A tyrosine, with its broad ring and polar tip, stood out at our binding site, among small and branched hydrophobic side chains with a rim of charges. It belonged to a plant-specific domain TIGR01589 family protein from the grasses, the Poaceae. Every structure and effect here came from prediction, not measurement, and real binding may differ.

Here is the target, possibly one domain of the full protein: MALGDNSNPASYIHTVQHLIERCMTFGMSMEECMEALAKRADVQPVVTSTVWKELEKENKEFFDQYKQWMSEKRSATSNS

And here is the starting minibinder, 87 residues long: SEYEDLAKLITETFDKLEKYVKENGEENSEEYIEVIKELKEKLKEYAKDPENRRAIKLLLKIIVAFASGKGGDISIEELIKIAMKIL

A model of the two together, with the target as the first chain:
């Protein structure tokens, strides 16, 4: 018995989307989110990456800014 | 129609999955093929309800990644579990 017995098939996907949004408030990359959800929520990484990519398509401007911010932060760390 | 387009995509995706499972030949490939055929029919039934179509499309993308060798280290058994969770 698990998430698959919910009355709405889309409920699992909405849960994963919510968890991804939570991970992003901590500044996590897609790969970091994949690892965290696998360990903490038993979500297979391929599910996380697929949902992440769909969110990216739906929110392209936000994700472009998010990815640029992360790239700048990680590059700045290297240059110090 | 949206249903007919999705039912065609389901069929095409599962045909690729069946070929992948046969070509990457685990000992139980025939048993996995039977389960895959059952999942295909269930997805076609679920696709008739518009509320299920987004989840089905996401599952099909996961299957394509698996069948293309891009799904990471998951097994066919783990893929089946993912499908059951989404359905």
């Amino acid at each position: 018995m698990a998430l698959g017995d919910n009355s709405n098939p889309a409920s699992y996907i909405h849960t994963v989307q919510h968890l991804i949004e939570r991970c992003m408030t901590f500044g996590m990359s897609m790969e970091e989110c994949m690892e965290a959800l696998a360990k903490r929520a038993d979500v297979q990484p391929v599910v996380t990456s697929t949902v992440w990519k769909e969110l990216e398509k739906e929110n392209k401007e936000f994700f472009d800014q998010y990815k640029q911010w992360m790239s700048e932060k990680r590059s700045a760390t290297s240059n110090s | 129609s949206e249903y007919e387009d999705l039912a065609k995509l389901i069929t095409e995706t599962f045909d690729k999955l069946e070929k992948y499972v046969k070509e990457n030949g685990e000992e139980n490939s025939e048993e996995y093929i039977e389960v895959i055929k059952e999942l295909k029919e269930k997805l076609k039934e679920y696709a008739k309800d518009p509320e299920n179509r987004r989840a089905i499309k996401l599952l099909l993308k996961i299957i394509v990644a698996f069948a293309s060798g891009k799904g990471g280290d998951i097994s066919i058994e783990e893929l089946i579990k993912i499908a059951m969770k989404i359905l």

That tyrosine was the target's Y12. The binder's fourth helix set K85 against it, I86 against it and its neighbor I13, and I82 against the target's Q44 and V47. From the third helix, L58 lay on the target's I13 and E54, and I62 on its V46, V47 and T50, while R54 and K61 formed salt bridges with the target's E58 and E54, respectively. Y46, on the binder's second helix, rested on the target's P9. Mutations were always in the binder, and each design was compared with the baseline, the best design up to that point.

We begin with I74→L, M84→L and L87→R, which together were predicted to weaken binding. Loop residue I74 had grazed the target's Q44 and V46, L87 had grazed its P9, and M84 had no lasting contact. The new complex could not be placed reliably, and such thin contacts did not explain the loss.

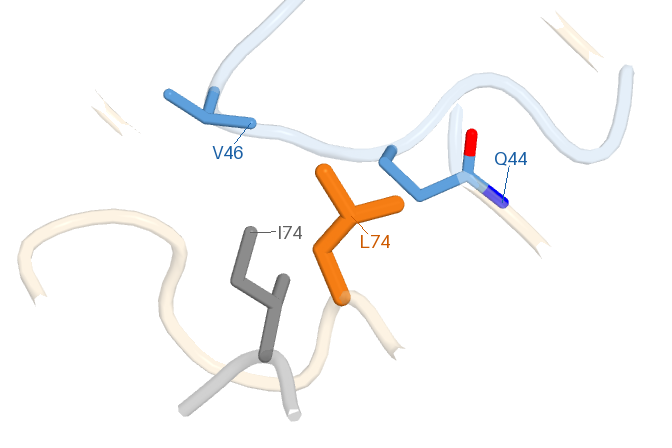
I74→L beside the target's Q44 and V46, with the old side chain gray, the new one orange and target residues blue. The close-ups each come from a single predicted structure, whose polar contacts are dashed; the description keeps to bonds found in a majority of the models.

The next design combined Y46→G, I62→L, I74→L and L87→K, and was expected to be a weaker binder. Glycine removed the ring that had covered the target's P9, and leucine changed the shape presented to its V46, V47 and T50. Either could have mattered, but no dependable structure emerged, and the mutations could not be separated.

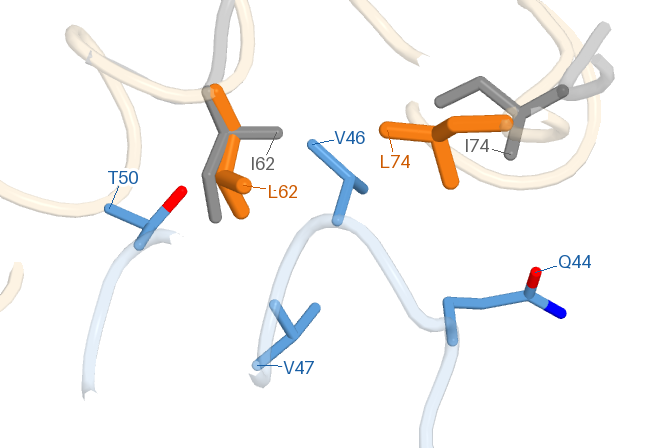
I62→L and I74→L, laid onto the earlier pose, near the target's Q44, V46, V47 and T50.

K61→P, I62→T and I82→Q were strongly disfavored by the calculation, which left the binding geometry uncertain. Proline took away the salt bridge to the target's E54 and probably disturbed the third helix, since it lacks a backbone hydrogen to donate. The other two put polar groups where isoleucines had met the target's V47.

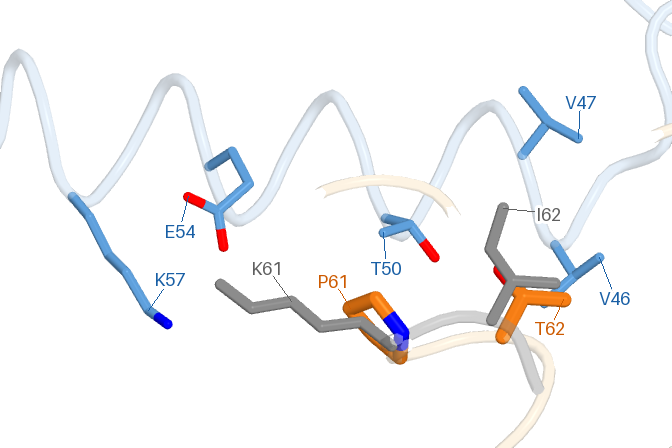
K61→P and I62→T, laid onto the earlier pose, near the target's V46, V47, T50, E54 and K57.

I82→T alone was predicted to leave binding about the same. Isoleucine had nestled against the target's Q44 and V47, whereas the smaller threonine only brushed them. That suggested the original contact had been contributing little.

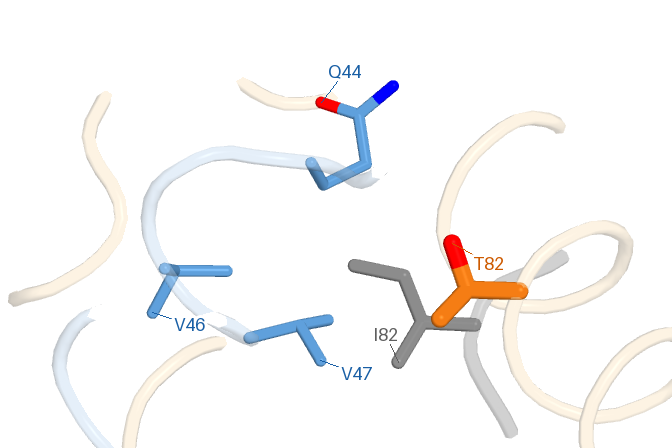
I82→T with the target's Q44, V46 and V47.

E78→R was expected to hurt. The glutamate, on the fourth helix, had only skimmed the target's Q44, and the arginine version settled into no clear arrangement. Reversing a charge near the binder's own K81 and K85 may have been costly, though the target contact itself explained little.

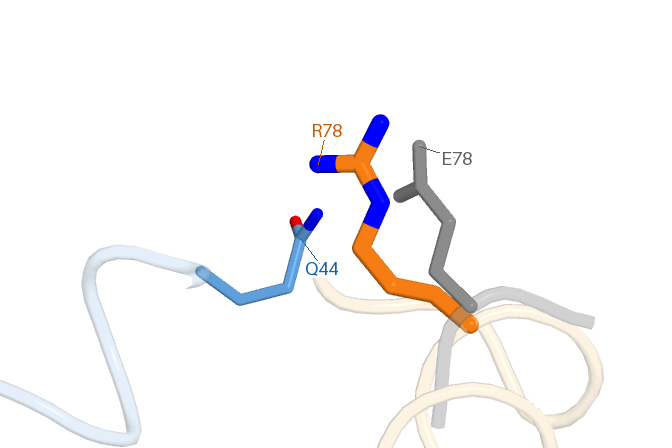
E78→R beside the target's Q44.

For I86→D, the computed effect was unfavorable. Isoleucine had offered a hydrocarbon surface to the target's Y12 and I13. Aspartate yielded no trustworthy complex, plausibly because a carboxylate gives up its water reluctantly and this patch offered little in return.

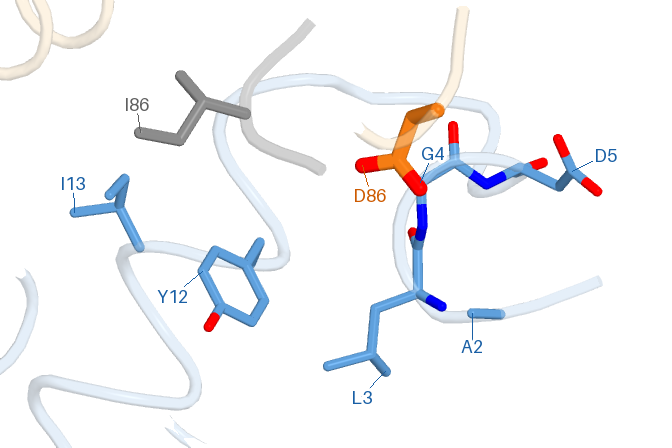
I86→D, laid onto the earlier pose, with the target's Y12, I13 and residues A2 to D5.

Then came I74→M, I82→H, K85→E and L87→F, a set predicted to weaken binding. Histidine brought a polar ring to the spot facing the target's V47, and glutamate replaced the lysine on its Y12, not far from its acidic D42. Repulsion was one possibility, but the model was too uncertain to single out a cause.

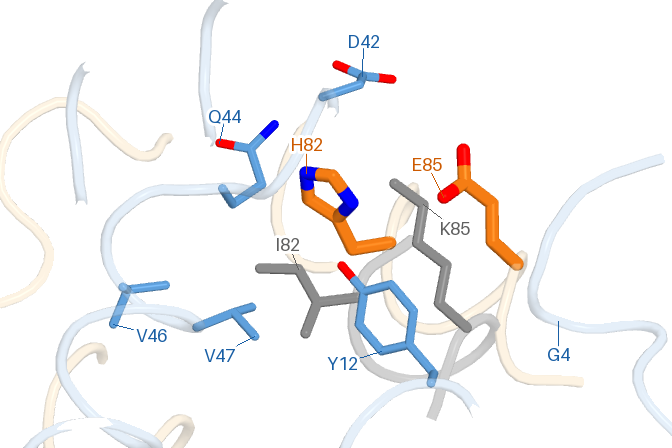
I82→H and K85→E, laid onto the earlier pose, near the target's Y12, D42, Q44 and V47.

I82→L was predicted to strengthen binding, and it became the baseline. Leucine kept the contact with the target's V47 but traded Q44 for Y12, and the whole binder shifted. The binder's L43, Y46 and A55 gained contacts with the target's P9, N8 and A10, respectively, while I62 let go of the target's V46. Leucine has the same atoms as isoleucine but branches farther from the backbone, so the gain seemed to come from shape and the new seating it allowed.

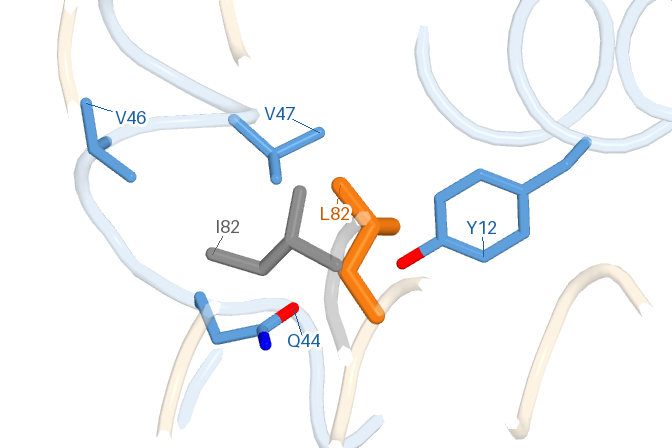
I82→L with the target's Y12, Q44, V46 and V47.

On that baseline, R54→W was expected to give a much weaker binder. The arginine had made a hydrogen bond to the target's Q17 and a salt bridge to its E58. With tryptophan, no convincing placement was found. In these surroundings, the bulky neutral ring apparently could not make up for the lost polar contacts.

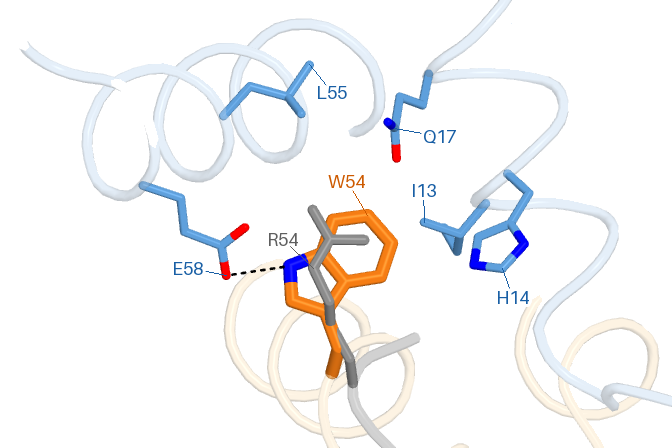
R54→W with the target's I13, H14, Q17, L55 and E58.

With L58→V, the calculation was strongly unfavorable. Leucine had reached from the third helix to the target's I13 and E54. The shorter valine gave no reliable docking, perhaps because it fell short of that surface while its neighbors stayed unchanged.

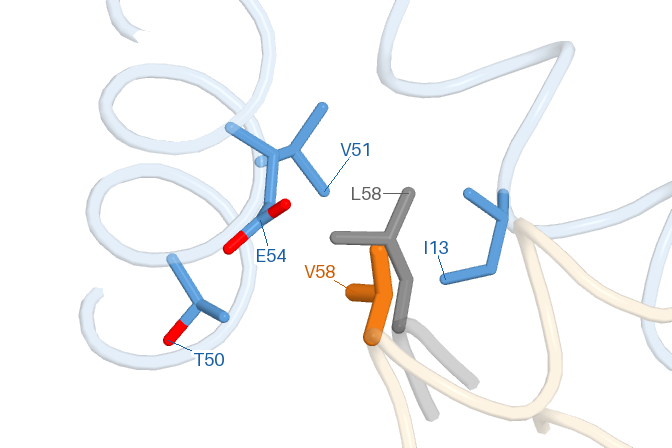
L58→V with the target's I13, T50, V51 and E54.

Y46→H, L58→N, L59→F and I86→N were together expected to hurt badly. The binder's Y46 had covered the target's N8 and P9 and hydrogen-bonded to its S7 backbone, while L58, L59 and I86 had shared the patch around its P9, Y12 and I13. Two asparagines on that greasy face were likely suspects, but the structure was unresolved and no mutation could be blamed alone.

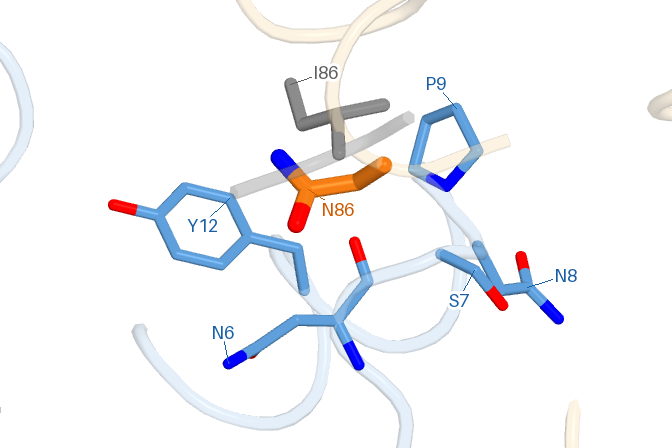
I86→N with the target's N6, S7, N8, P9 and Y12.

I74→M by itself was disfavored by the calculation. Methionine did reach the target's Q44 and V46, where isoleucine had no persistent contact, and the binder's I56 picked up the target's P9. But the binder's L59 lost the target's P9 and I13, and F66 lost the target's V46. A new contact at the edge appears to have cost better ones nearer the center.

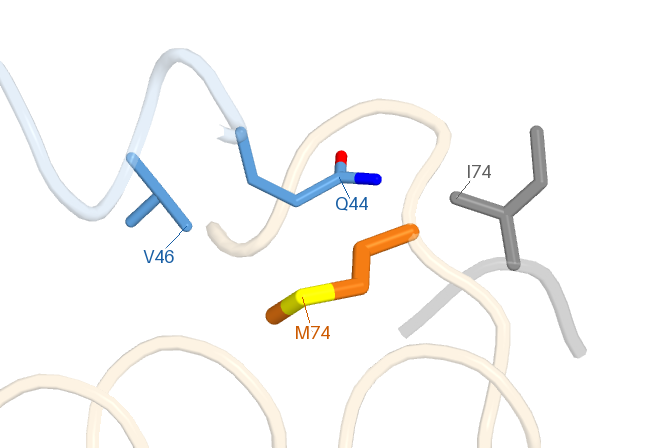
I74→M beside the target's Q44 and V46.

A design with L43→I, L58→N and L59→I was predicted to weaken binding greatly, and its position on the target was indeterminate. The three leucines had lain over the target's P9, I13 and E54. Asparagine again made position 58 polar, and the isoleucines moved bulk toward the backbone, so both chemistry and fit may have suffered.

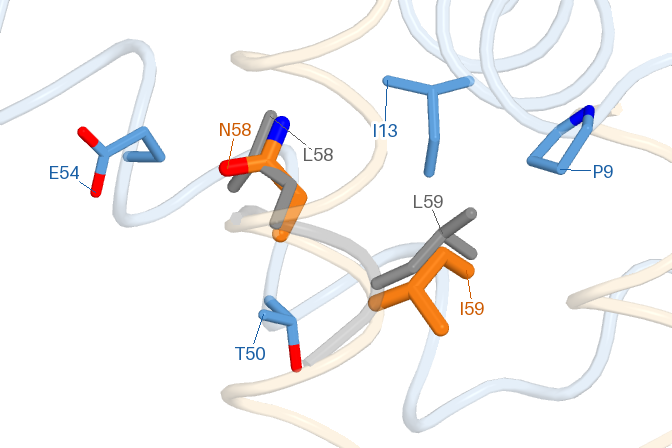
L58→N and L59→I, laid onto the earlier pose, near the target's P9, I13, T50 and E54.

Next, R54→W, L58→V and I86→V were combined, and the result was expected to be a stronger binder, so all three were carried forward. Tryptophan spread across the target's I13, H14, E54 and L55 and met its E58 with a hydrogen bond in place of the salt bridge. V58 held the target's I13 and E54 and added its V51, while V86 stayed on its P9 and Y12. The binder's A55 gained the target's H14 and K61 gained packing on the target's E54, although L59 lost the target's P9.

Remember that the first two mutations had each been strongly disfavored alone. They sat one helical turn apart, so the smaller valine may have made room for the ring, which in turn filled the vacated space. That remained an inference, because I86→V came along and was never tested separately.

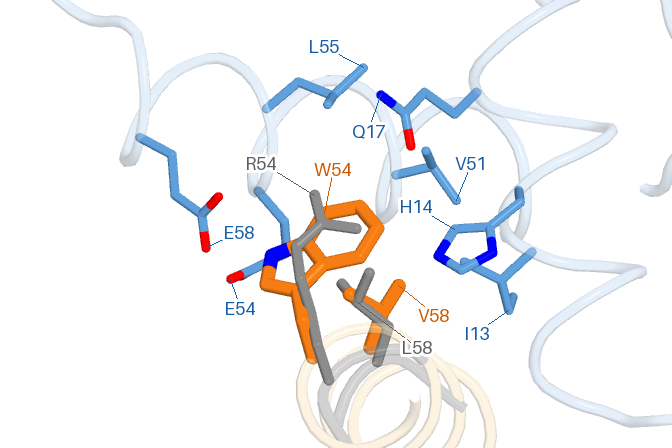
R54→W and L58→V with the target's I13, H14, Q17, V51, E54, L55 and E58.

Against this baseline, W54→F, F66→Y, L82→Y and V86→E were computed to be very unfavorable, with no credible complex. Phenylalanine could not give tryptophan's hydrogen bond to the target's E58. The tyrosines added hydroxyls where side chains had met the target's V46 and V47, and glutamate brought a charge to its P9 and Y12, recalling the earlier aspartate. Any of these might have contributed.

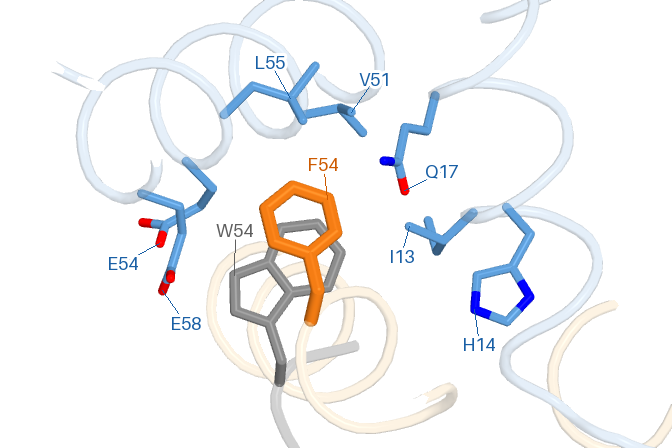
W54→F with the target's I13, H14, Q17, V51, E54, L55 and E58.

The single mutation K85→A was predicted to weaken binding sharply. The lysine had laid its hydrocarbon stem on the target's Y12, while its charged tip bonded to both the side chain and backbone of the target's D42. Alanine could do neither job, which probably explained why the binder no longer found a definite seat.

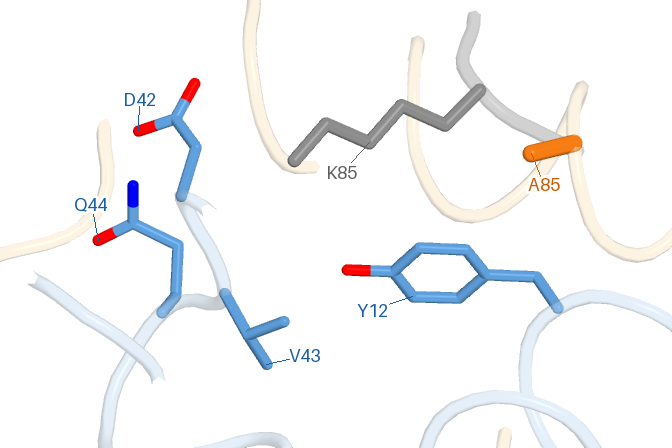
K85→A with the target's Y12, D42, V43 and Q44.

G71→A was expected to hurt a great deal. This loop glycine had made no regular contact, and alanine merely grazed the target's V46. Yet the binder's A55, L59 and F66 lost the target's H14, I13 and V46, respectively. The loop may have needed a backbone shape that glycine adopts easily, or the added methyl may have nudged the binder off its seat.

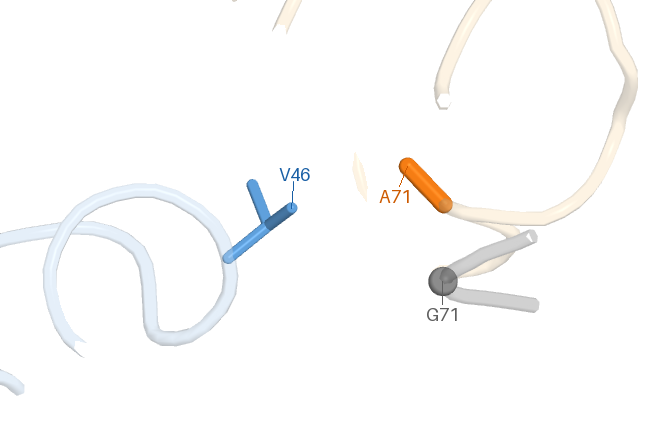
G71→A beside the target's V46.

The calculation heavily disfavored K42→Y, E51→Y, A65→L and L82→M. The binder's Y51 gained a firmer hold on the target's H14, I74 reached the target's Q44, and L65 only skimmed the target's V46 and T50. Meanwhile, Y42 gave up the lysine's contact with the target's P9 and its hydrogen bond to the S7 backbone. M82 swapped the target's Y12 for Q44, and K85 lost its bond to the target's D42 backbone. Added bulk evidently did not repay those losses.

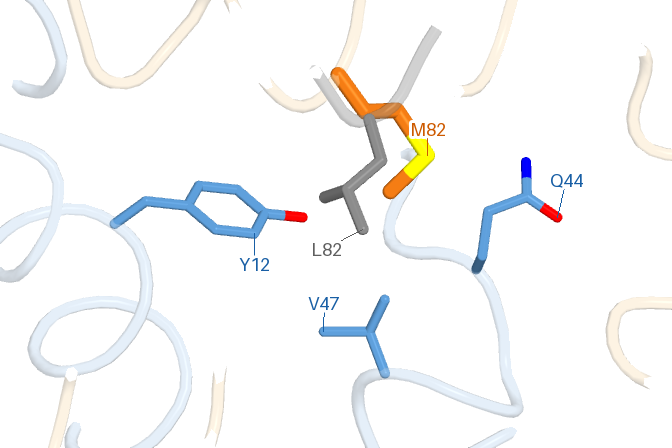
L82→M with the target's Y12, Q44 and V47.

T11→D, K16→E, E31→K and E51→K were computed to be favorable as a group, and they entered the baseline. The first three positions had no stable target contact before or after, and position 51 just brushed the target's H14 either way. The contacts therefore did not explain the gain, which might have reflected charge interactions within the binder or at longer range.

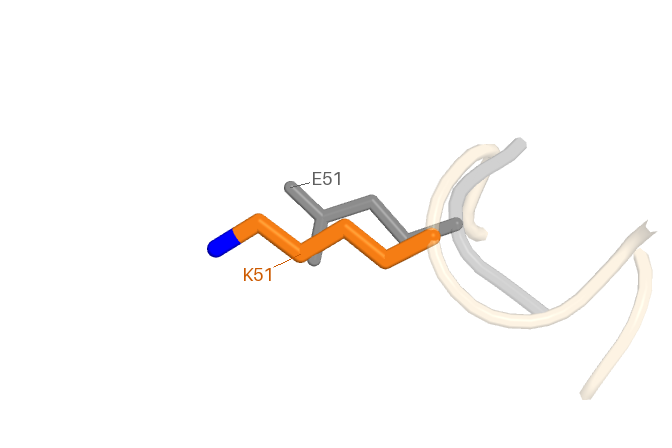
E51→K on the binder, with no target residue close enough to be drawn.

That design was the best overall, predicted to bind far more strongly than the start, with a confidently modelled interface. It carried T11→D, K16→E, E31→K, E51→K, R54→W, L58→V, I82→L and I86→V.

Here is its sequence: SEYEDLAKLIDETFDELEKYVKENGEENSEKYIEVIKELKEKLKEYAKDPKNRWAIKVLLKIIVAFASGKGGDISIEELIKLAMKVL

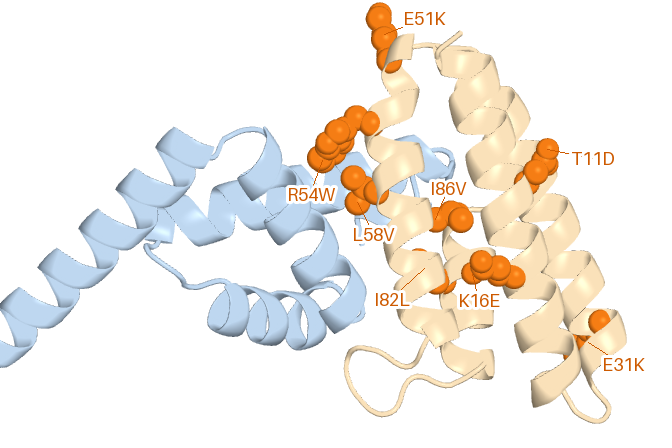
The final complex, with the target pale blue, the binder pale orange and side chains that differ from the start as orange spheres.

So what did this target want? The predictions favored a closely fitted hydrophobic face over its P9, Y12 and I13, supplied by the binder's L43, Y46, V58, L59, L82 and V86, with I62 and F66 covering the target's V47 and V46. At its Y12, they favored leucine at binder position 82 and a lysine at 85 that could also reach the target's D42. Over the target's H14 and L55, they favored tryptophan at binder position 54, but only in the company of valines at 58 and 86. Around the rim, the best design had K42 bonded to the target's S7 backbone, E78 to its Q44, K61 to its E54 and K81 to its D42.

The calculations argued against an acid at binder position 86, arginine at 78, alanine at 71 or 85, and methionine at 74, and designs that made position 58 polar also fared poorly. Above all, they favored side chains that fitted together over extra bulk at the edges that loosened the central contacts.